The target is an Alba-like domain from a Methanobacterium DNA/RNA-binding protein: MIVKIGTKKAGSYIDFIKHNPCEILEILSKGFNNSKAVYVAAVMGEQGYNITDFNICTENIGKREPLAVLKIEMRANNGSKVKFG

The starting binder is an antibody Fv, made of heavy and light variable domains: VH: DVQLQESGPSLVKPSQTLSLTCSVTGDSISSDFWSWIRKFPGNRLEYMGYVFSSEIIYYNPSLKSRISITRDTSKNQYYLDLNSVTTEDTATYYCANDELDYWGQGTLVTVSA VL: DIVLTQSPATLSVTPGNSVSLSCRASQSSFGEYHWYQQKSHESPRLLIKATSERMSGIPSRFSGSGSGTDFTLSINSVETEDFGMYFCQQEFVSLVTFGGGTKLEIK

Predicted starting complex, target first:
Amino acid sequence: MIVKIGTKKAGSYIDFIKHNPCEILEILSKGFNNSKAVYVAAVMGEQGYNITDFNICTENIGKREPLAVLKIEMRANNGSKVKFG
Amino acid sequence: DVQLQESGPSLVKPSQTLSLTCSVTGDSISSDFWSWIRKFPGNRLEYMGYVFSSEIIYYNPSLKSRISITRDTSKNQYYLDLNSVTTEDTATYYCANDELDYWGQGTLVTVSA
Amino acid sequence: DIVLTQSPATLSVTPGNSVSLSCRASQSSFGEYHWYQQKSHESPRLLIKATSERMSGIPSRFSGSGSGTDFTLSINSVETEDFGMYFCQQEFVSLVTFGGGTKLEIK
Repeated sequence: MIVKIGTKKAGSYIDFIKHNPCEILEILSKGFNNSKAVYVAAVMGEQGYNITDFNICTENIGKREPLAVLKIEMRANNGSKVKFG
Repeated sequence: DVQLQESGPSLVKPSQTLSLTCSVTGDSISSDFWSWIRKFPGNRLEYMGYVFSSEIIYYNPSLKSRISITRDTSKNQYYLDLNSVTTEDTATYYCANDELDYWGQGTLVTVSA
Repeated sequence: DIVLTQSPATLSVTPGNSVSLSCRASQSSFGEYHWYQQKSHESPRLLIKATSERMSGIPSRFSGSGSGTDFTLSINSVETEDFGMYFCQQEFVSLVTFGGGTKLEIK
């Protein structure tokens, strides 16, 4: 399942993922939404998902600040309901 | 000013692949996510998917594995390929940016024997 | 899946009068709602983002409101250039859904 982080509060994305459990979760973001994406991933890590890949992509257009795009891949533990300590 | 323009054939036969190009001017395509949308006869709009890179792509599940969206940063273009078309794929096809606030003019593609 | 039902399908109005266009979602979602105008032989134009945020260059007679499953585009004192199709759109994560549209036409 792909979750592209936008302008909603982090809780909205977290609640969406909780209501739509999946084996493989991909969190995507760009620019100012990247910090929110990291927070969502951290919370989902406490909800039975493990980070399996973490990629930062930078696109340089030569005239402006580079666009940072973040892709965080996570995999659920046995039905995504396991709590971690 | 960002401008987008669709190009490609206006007529495609059933079972063939529909292939379209979006040419972007005024900005680099590597700076954002880029979308394809289509409008069917009867004014129904369908979001088809987006591309950022060869590894960061989204396809509408309704299109299954028939759709491919790719880009060529050296030409500042991105592409739509829709395989195994039927008459139900007849639509006006639009390219647009991520926020869907810049759209191309649209190109009508008719699928007919 | 979310279905967006727009009503009425056609709305006839005399210029100078005010109108409201309805968009109803089949279920509550966490998504953002947007409004587009499309005139004959033109591409869609984004009017209102995130329920109520008017885009730059859009006249102040356009406004958006709503919450939950019910969203409204209001046009105060309709002008002749406002006639055309209006679409609502819901997006959340990578999911994008459009309503069936409302045709605004001269009475």

The site spans strands, loops and a helical patch. The heavy chain meets a strand surface where the target's Leu28 and Val69 lie among Lys4, Lys30, Glu59 and Lys71, and it reaches Arg64 in a loop. The light chain covers the target's helical Ser12, Tyr13 and Phe16, along with Lys8 in another loop. Residues are numbered sequentially along each chain, not by an antibody convention. All structures and binding outcomes here are computed predictions, not measurements.

The first trial makes the replacement heavy E55I in the starting design, which serves as the current lead. Glu55, in CDR-H2, forms a backbone hydrogen bond with the target's Lys71. The variant ranks far lower, and no reliable complex emerges. Isoleucine keeps the backbone groups, so the cost may come from its branched shape or from losing a negative charge near a lysine.

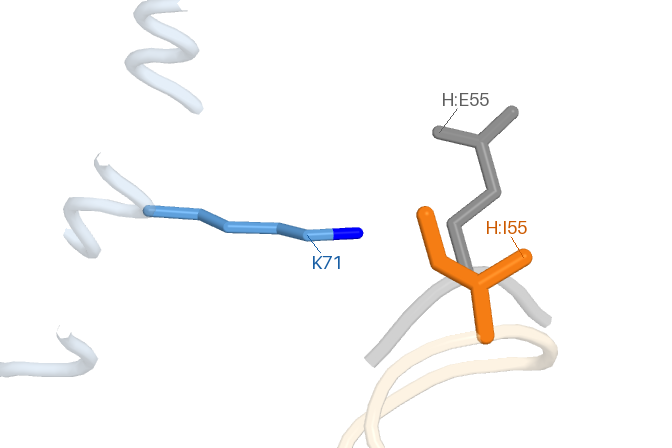
Heavy E55I is shown near target Lys71, with the old side chain gray, the new one orange and target residues blue. Each close-up shows one of several predicted models, with close polar atoms joined by dashes; the text goes by what most predictions agree on, which may be fewer bonds.

The next trial combines heavy S31F and I56L. Ser31, in CDR-H1, grazes the target's Leu67, while Ile56, in CDR-H2, rests against Leu28 and Lys71. The pair ranks far below the current lead, with its placement uncertain. The added ring may crowd the interface, or leucine may fit less well than isoleucine.

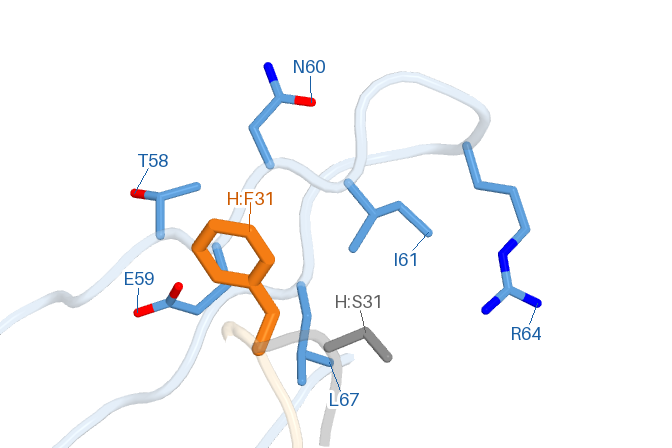
Heavy S31F, laid onto the earlier pose, is shown with target residues Thr58 to Ile61, Arg64 and Leu67.

Heavy D32E is then paired with light F92L. Asp32 makes a salt bridge to the target's Lys30, and Phe92, in CDR-L3, lies against Ser12, Tyr13 and Phe16. Although both replacements are conservative, the ranking falls steeply and the binding mode is unresolved. A longer acid could misplace the charge, and leucine lacks a flat aromatic face.

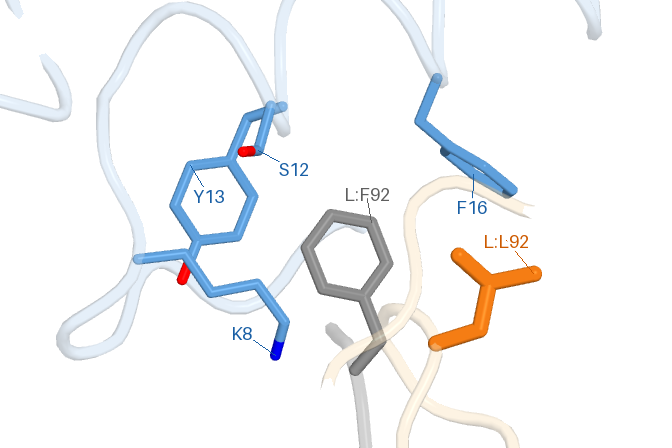
Light F92L is shown with target Lys8, Ser12, Tyr13 and Phe16.

Heavy F52M and Y58L both remove rings from CDR-H2. Phe52 covers the target's Cys57 and Val69, whereas Tyr58 only brushes Ile2. This variant ranks lower, without a dependable pose. Flexible methionine may cover the strand surface less well, though the leucine could equally be responsible.

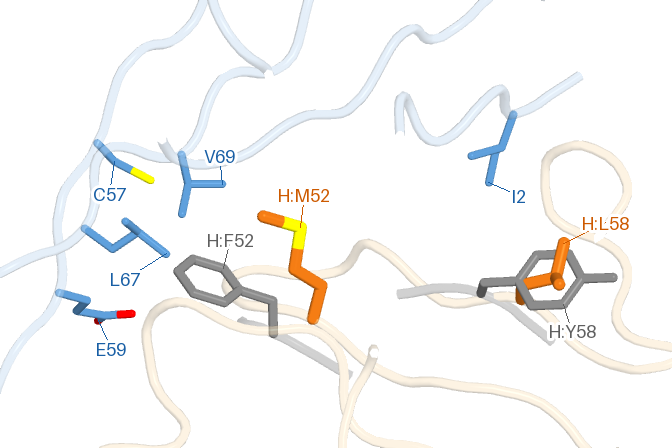
Heavy F52M and Y58L are shown with target Ile2, Cys57, Glu59, Leu67 and Val69.

On the light chain, F30L and V93Y are tried together. Phe30, in CDR-L1, contacts the target's Ser12, Asp15 and Phe16, and Val93, in CDR-L3, nestles against Val3, Tyr13 and Phe16. The result ranks below the current lead and cannot be positioned with confidence. Tyrosine may be too large for the space valine fills, but its effect is not isolated.

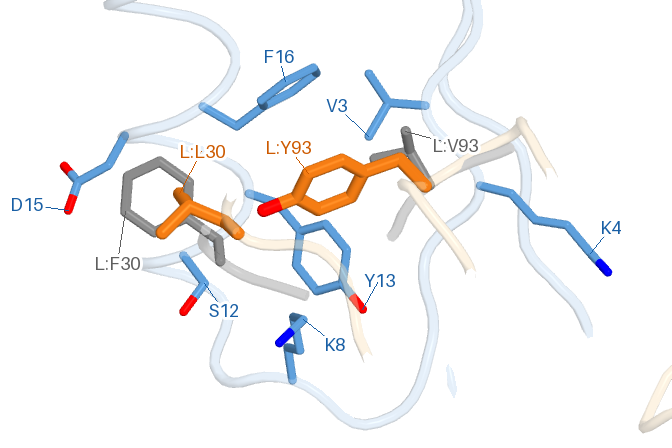
Light V93Y and F30L are shown with target Val3, Lys4, Lys8, Ser12, Tyr13, Asp15 and Phe16.

Heavy Y58K changes only the tyrosine that brushes the target's Ile2. It ranks far lower, and the docking is uncertain. So faint a contact does not explain the drop. The ring may support the binder's own loops, or a positive charge may be unwelcome near a lysine-rich surface.

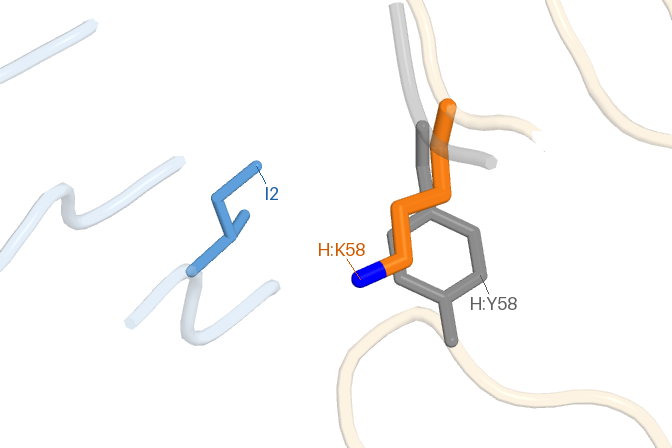
Heavy Y58K is shown beside target Ile2.

Heavy D32Q now accompanies light F30L, changing the aspartate paired with the target's Lys30 and the ring beside Ser12, Asp15 and Phe16. The combination ranks lower and gives no trustworthy pose. Like glutamate earlier, glutamine lengthens heavy position 32, so size may matter there. However, F30L has also appeared before in a lower-ranked pair.

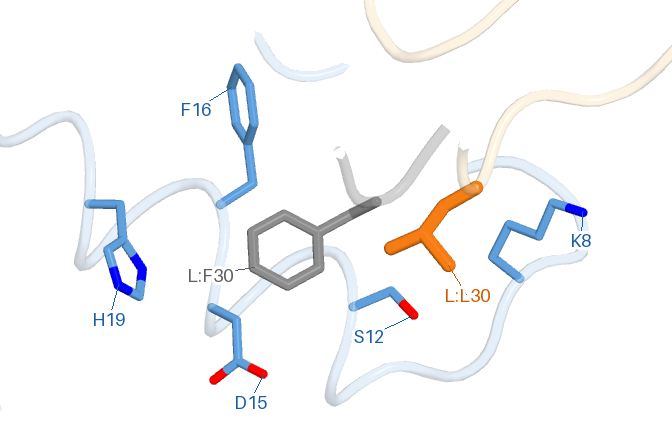
Light F30L is shown with target Lys8, Ser12, Asp15, Phe16 and His19.

Light F92V, made alone, changes the ring lying against the target's Ser12, Tyr13 and Phe16. The design ranks lower, with no well-defined complex. Here the loss belongs to one position, and a likely reason is that valine is too small to cover the aromatic patch on the helix.

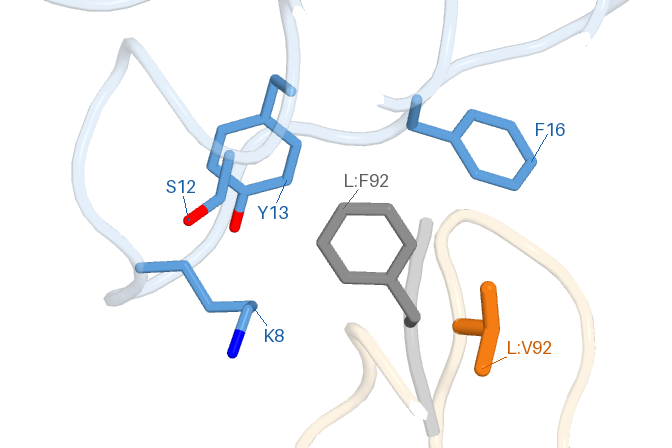
Light F92V is shown with target Lys8, Ser12, Tyr13 and Phe16.

Further along CDR-L3, light S94G alters a serine in marginal contact with the target's Ile2 and Lys4. This variant ranks higher and becomes the current lead. Gly94 itself only skims Lys4, but neighboring Val93 gains a backbone-to-backbone hydrogen bond with that residue. Glycine probably gives the loop the room or flexibility to meet the target's strand.

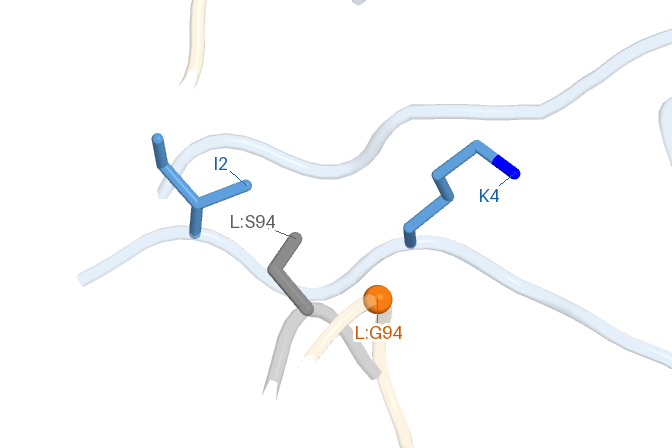
Light S94G is shown with target Ile2 and Lys4.

With Gly94 carried forward, heavy I56Q puts a polar side chain where isoleucine rests against the target's Leu28 and Lys71. It ranks lower. Glutamine reaches the same residues, and the heavy chain gains contacts elsewhere, although light Phe92 loses touch with Lys8. An amide is plausibly a poorer partner for leucine and the hydrocarbon stem of lysine.

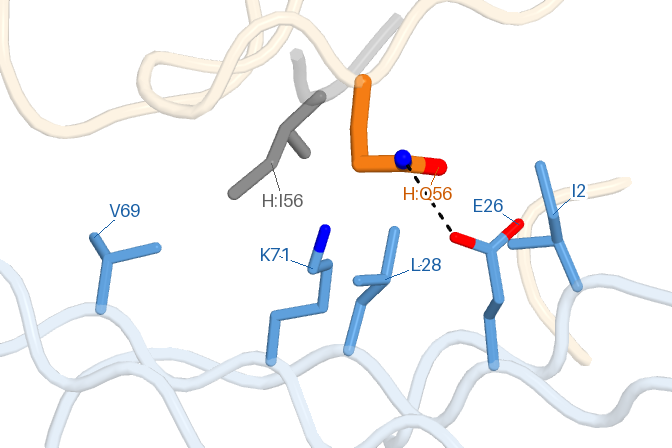
Heavy I56Q is shown with target Ile2, Glu26, Leu28, Val69 and Lys71.

The next trial joins heavy S31I to light G31K. In the current lead, heavy Ser31 hydrogen-bonds to the backbone of the target's Glu59 and touches Asn60, while light Gly31 has a backbone hydrogen bond with Lys8. The ranking drops. Heavy Ile31 touches Glu59 without the hydrogen bond. Light Lys31 keeps its backbone bond, but adjacent Glu32 loses its salt bridge to Lys8, perhaps because the new lysine competes for it. Either loss could contribute.

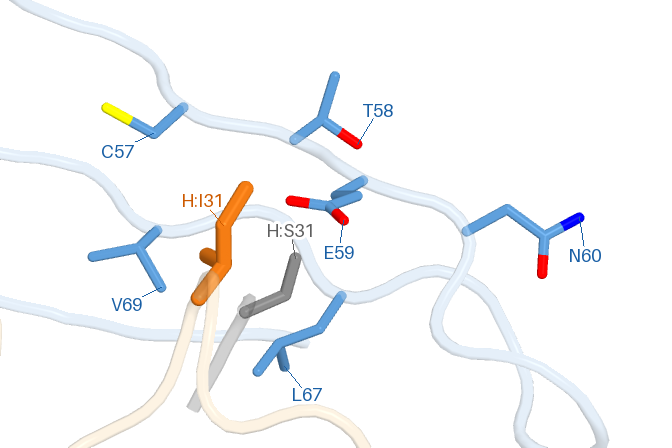
Heavy S31I is shown with target residues Cys57 to Asn60, Leu67 and Val69.

Heavy D32S and light E32D each shorten a side chain. Heavy Asp32 now forms salt bridges with the target's Lys30 and Lys63, and light Glu32 hydrogen-bonds to Thr7 and pairs with Lys8. Together they rank higher, and both enter the current lead.

The pose shifts. Heavy Ser32 hydrogen-bonds to Glu59 and lies against Ile61, while heavy Asp27 settles against Asn60 and Ile61 and hydrogen-bonds to the backbone of Gly62. Light Asp32 keeps both polar interactions, though heavy Phe33 leaves Val69 and light Phe92 leaves Lys8. A small, neutral residue may let CDR-H1 approach the loop beyond acidic Glu59, consistent with the lower ranks of the longer replacements. The credit nevertheless belongs to the pair.

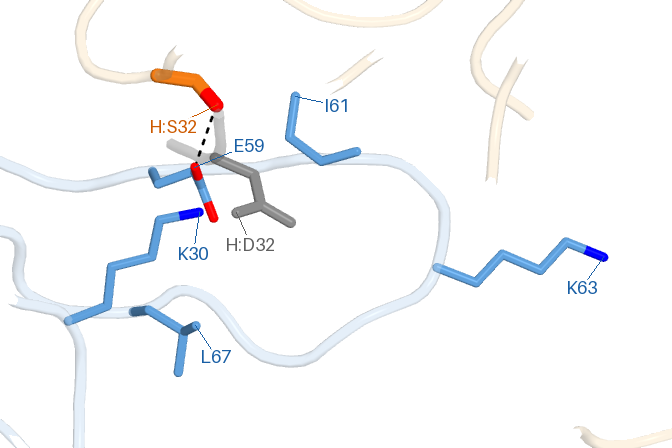
Heavy D32S is shown with target Lys30, Glu59, Ile61, Lys63 and Leu67.

Light S29D and F30V follow in CDR-L1. Ser29 has no persistent contact with the target, and Phe30 by now touches only Ser12. The variant ranks above the current lead and takes its place. Asp29 forms a salt bridge with Lys8 as light Asp32 gives up its own, and Val30 makes no lasting contact. Position 29 may present the charge better. The ring appears dispensable in this setting, unlike what the earlier F30L pairs might suggest, but neither replacement is tested alone.

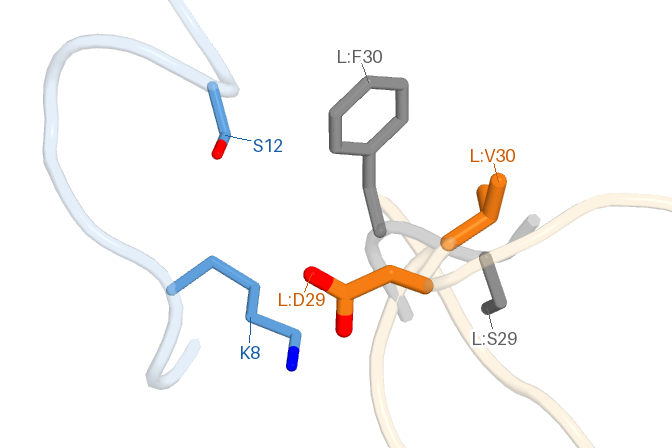
Light F30V and S29D are shown with target Lys8 and Ser12.

Heavy S28Y and light F92Y introduce tyrosines. Ser28, in CDR-H1, grazes the target's Ile61, and Phe92 still covers Ser12, Tyr13 and Phe16. The design ranks far lower, and its orientation is unreliable. Bulk at heavy 28 could obstruct the approach to the loop, or the hydroxyl at light 92 could lack a partner.

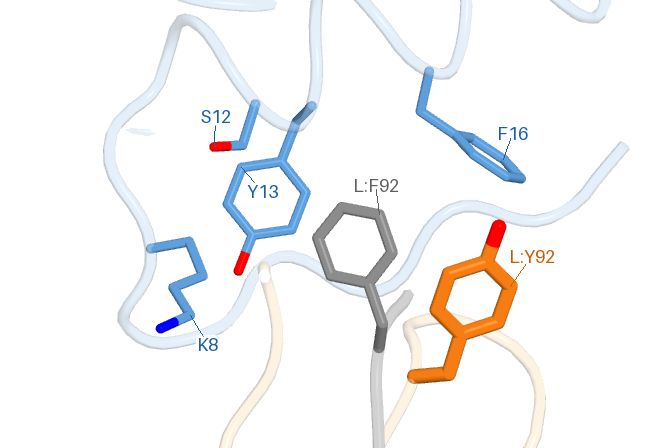
Light F92Y, laid onto the earlier pose, is shown with target Lys8, Ser12, Tyr13 and Phe16.

Heavy S31R is combined with light F92G. Ser31 now sits against the target's Cys57, and Phe92 against the helical patch. This pair ranks lower. In a shifted pose, Arg31 and Gly92 form backbone-to-backbone hydrogen bonds with Asn60 and Lys4, respectively. Heavy CDR-H1 loses contacts with Ile61, Glu59 and Lys4, while other heavy residues gain some. These gains apparently cannot offset the missing ring and the rearrangement.

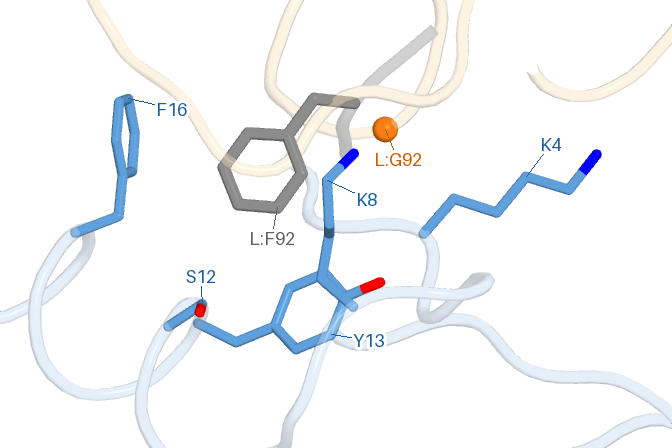
Light F92G is shown with target Lys4, Lys8, Ser12, Tyr13 and Phe16.

Heavy F33D and I57L come next. Phe33, in CDR-H1, lies against the target's Lys4 and Leu28, while Ile57 only skims Ile2. The variant ranks far below the current lead. Asp33 forms a salt bridge to Lys4, but heavy Asp98 loses its own, and CDR-H1 loses contacts with Ile61 and Gly62. Leu57 remains peripheral. The likelier culprit is F33D, which sacrifices nonpolar coverage merely to change the lysine's partner.

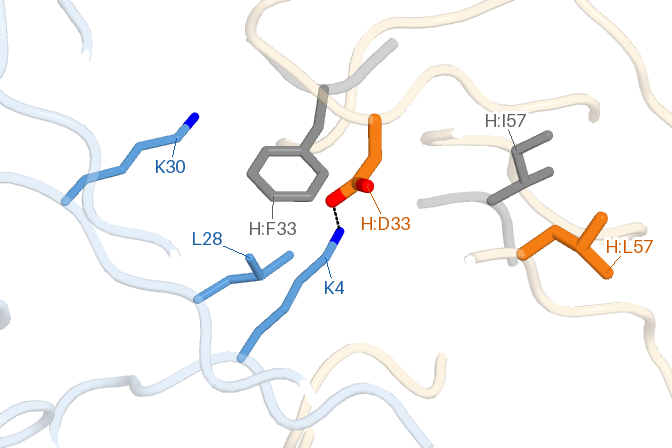
Heavy F33D and I57L are shown with target Lys4, Leu28 and Lys30.

Another trial pairs heavy I56V with light V93E. Ile56 now contacts the target's Ile2, Glu26 and Lys71. Val93 fits against Val3, Tyr13 and Phe16 and holds the backbone bond to Lys4. The ranking is far lower. Val56 touches Leu28 and Lys71, while Glu93 stays against Val3 and Phe16 but loses Tyr13 and the backbone bond. A charge in this nonpolar niche is probably costly, though the smaller residue at heavy 56 may also contribute.

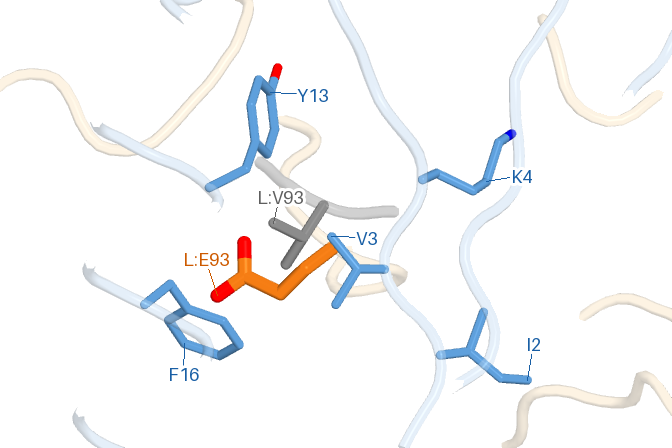
Light V93E is shown with target Ile2, Val3, Lys4, Tyr13 and Phe16.

Heavy N97Q adds a methylene to a CDR-H3 residue that lightly contacts the target's Ile61 and Arg64. It ranks far lower. Gln97 presses more fully against Ile61, but heavy Ser31 leaves Cys57, and heavy Glu99 loses its salt bridge to Arg64 while also moving away from the like charge of Glu59. The extra length seems to disturb the surrounding fit.

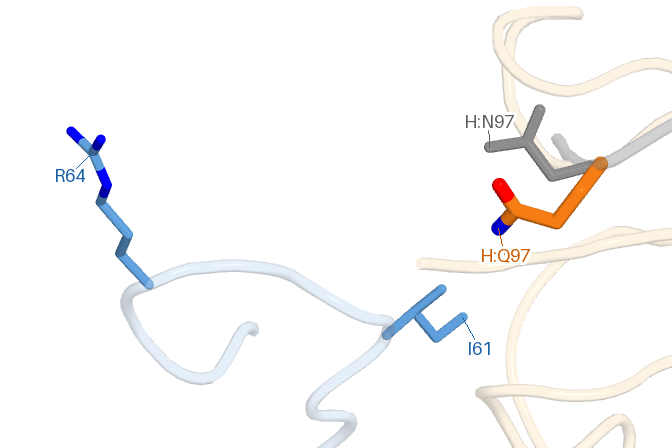
Heavy N97Q is shown with target Ile61 and Arg64.

The best design overall carries heavy D32S with light S29D, F30V, E32D and S94G. It ranks far higher than the start, and its interface is predicted with confidence: VH: DVQLQESGPSLVKPSQTLSLTCSVTGDSISSSFWSWIRKFPGNRLEYMGYVFSSEIIYYNPSLKSRISITRDTSKNQYYLDLNSVTTEDTATYYCANDELDYWGQGTLVTVSA VL: DIVLTQSPATLSVTPGNSVSLSCRASQSDVGDYHWYQQKSHESPRLLIKATSERMSGIPSRFSGSGSGTDFTLSINSVETEDFGMYFCQQEFVGLVTFGGGTKLEIK

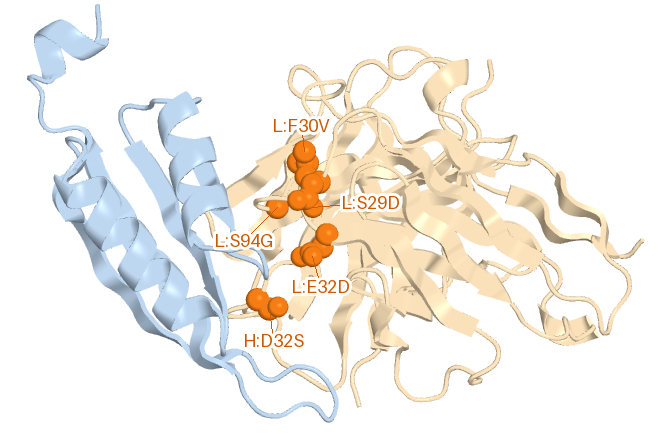
The whole final complex is shown with the target pale blue, the binder pale orange and side chains that differ from the start as orange spheres.

Against this target, the predictions favor nonpolar coverage bordered by well-placed acids. The target's Tyr13 and Phe16 suit phenylalanine at light 92 and a compact hydrophobic residue, valine, at light 93. Glycine at light 94 appears to let that loop bond to the backbone of Lys4. On the strands, the favored design keeps aromatic heavy Phe33, Tyr50 and Phe52 against Lys4, Leu28 and Val69, with branched, nonpolar Ile56 beside Lys71.

The target's loop from Glu59 to Gly62 seems best met by small polar residues: heavy Asp27, Ser31 and Ser32. Its basic residues are matched by heavy Asp98 at Lys4 and Lys30, heavy Glu99 at Lys30 and Arg64, heavy Asp101 at Arg64, and light Asp29 at Lys8.

The predictions favor keeping heavy Glu55, Tyr58 and Asn97, even though their direct contacts look modest. They disfavor shrinking light Phe92 or making heavy Ile56 polar. More tentatively, since the evidence comes from paired replacements, they also disfavor bulk at heavy 28, 31 and 32, and charges at heavy 33 or light 93, where the target offers a nonpolar surface.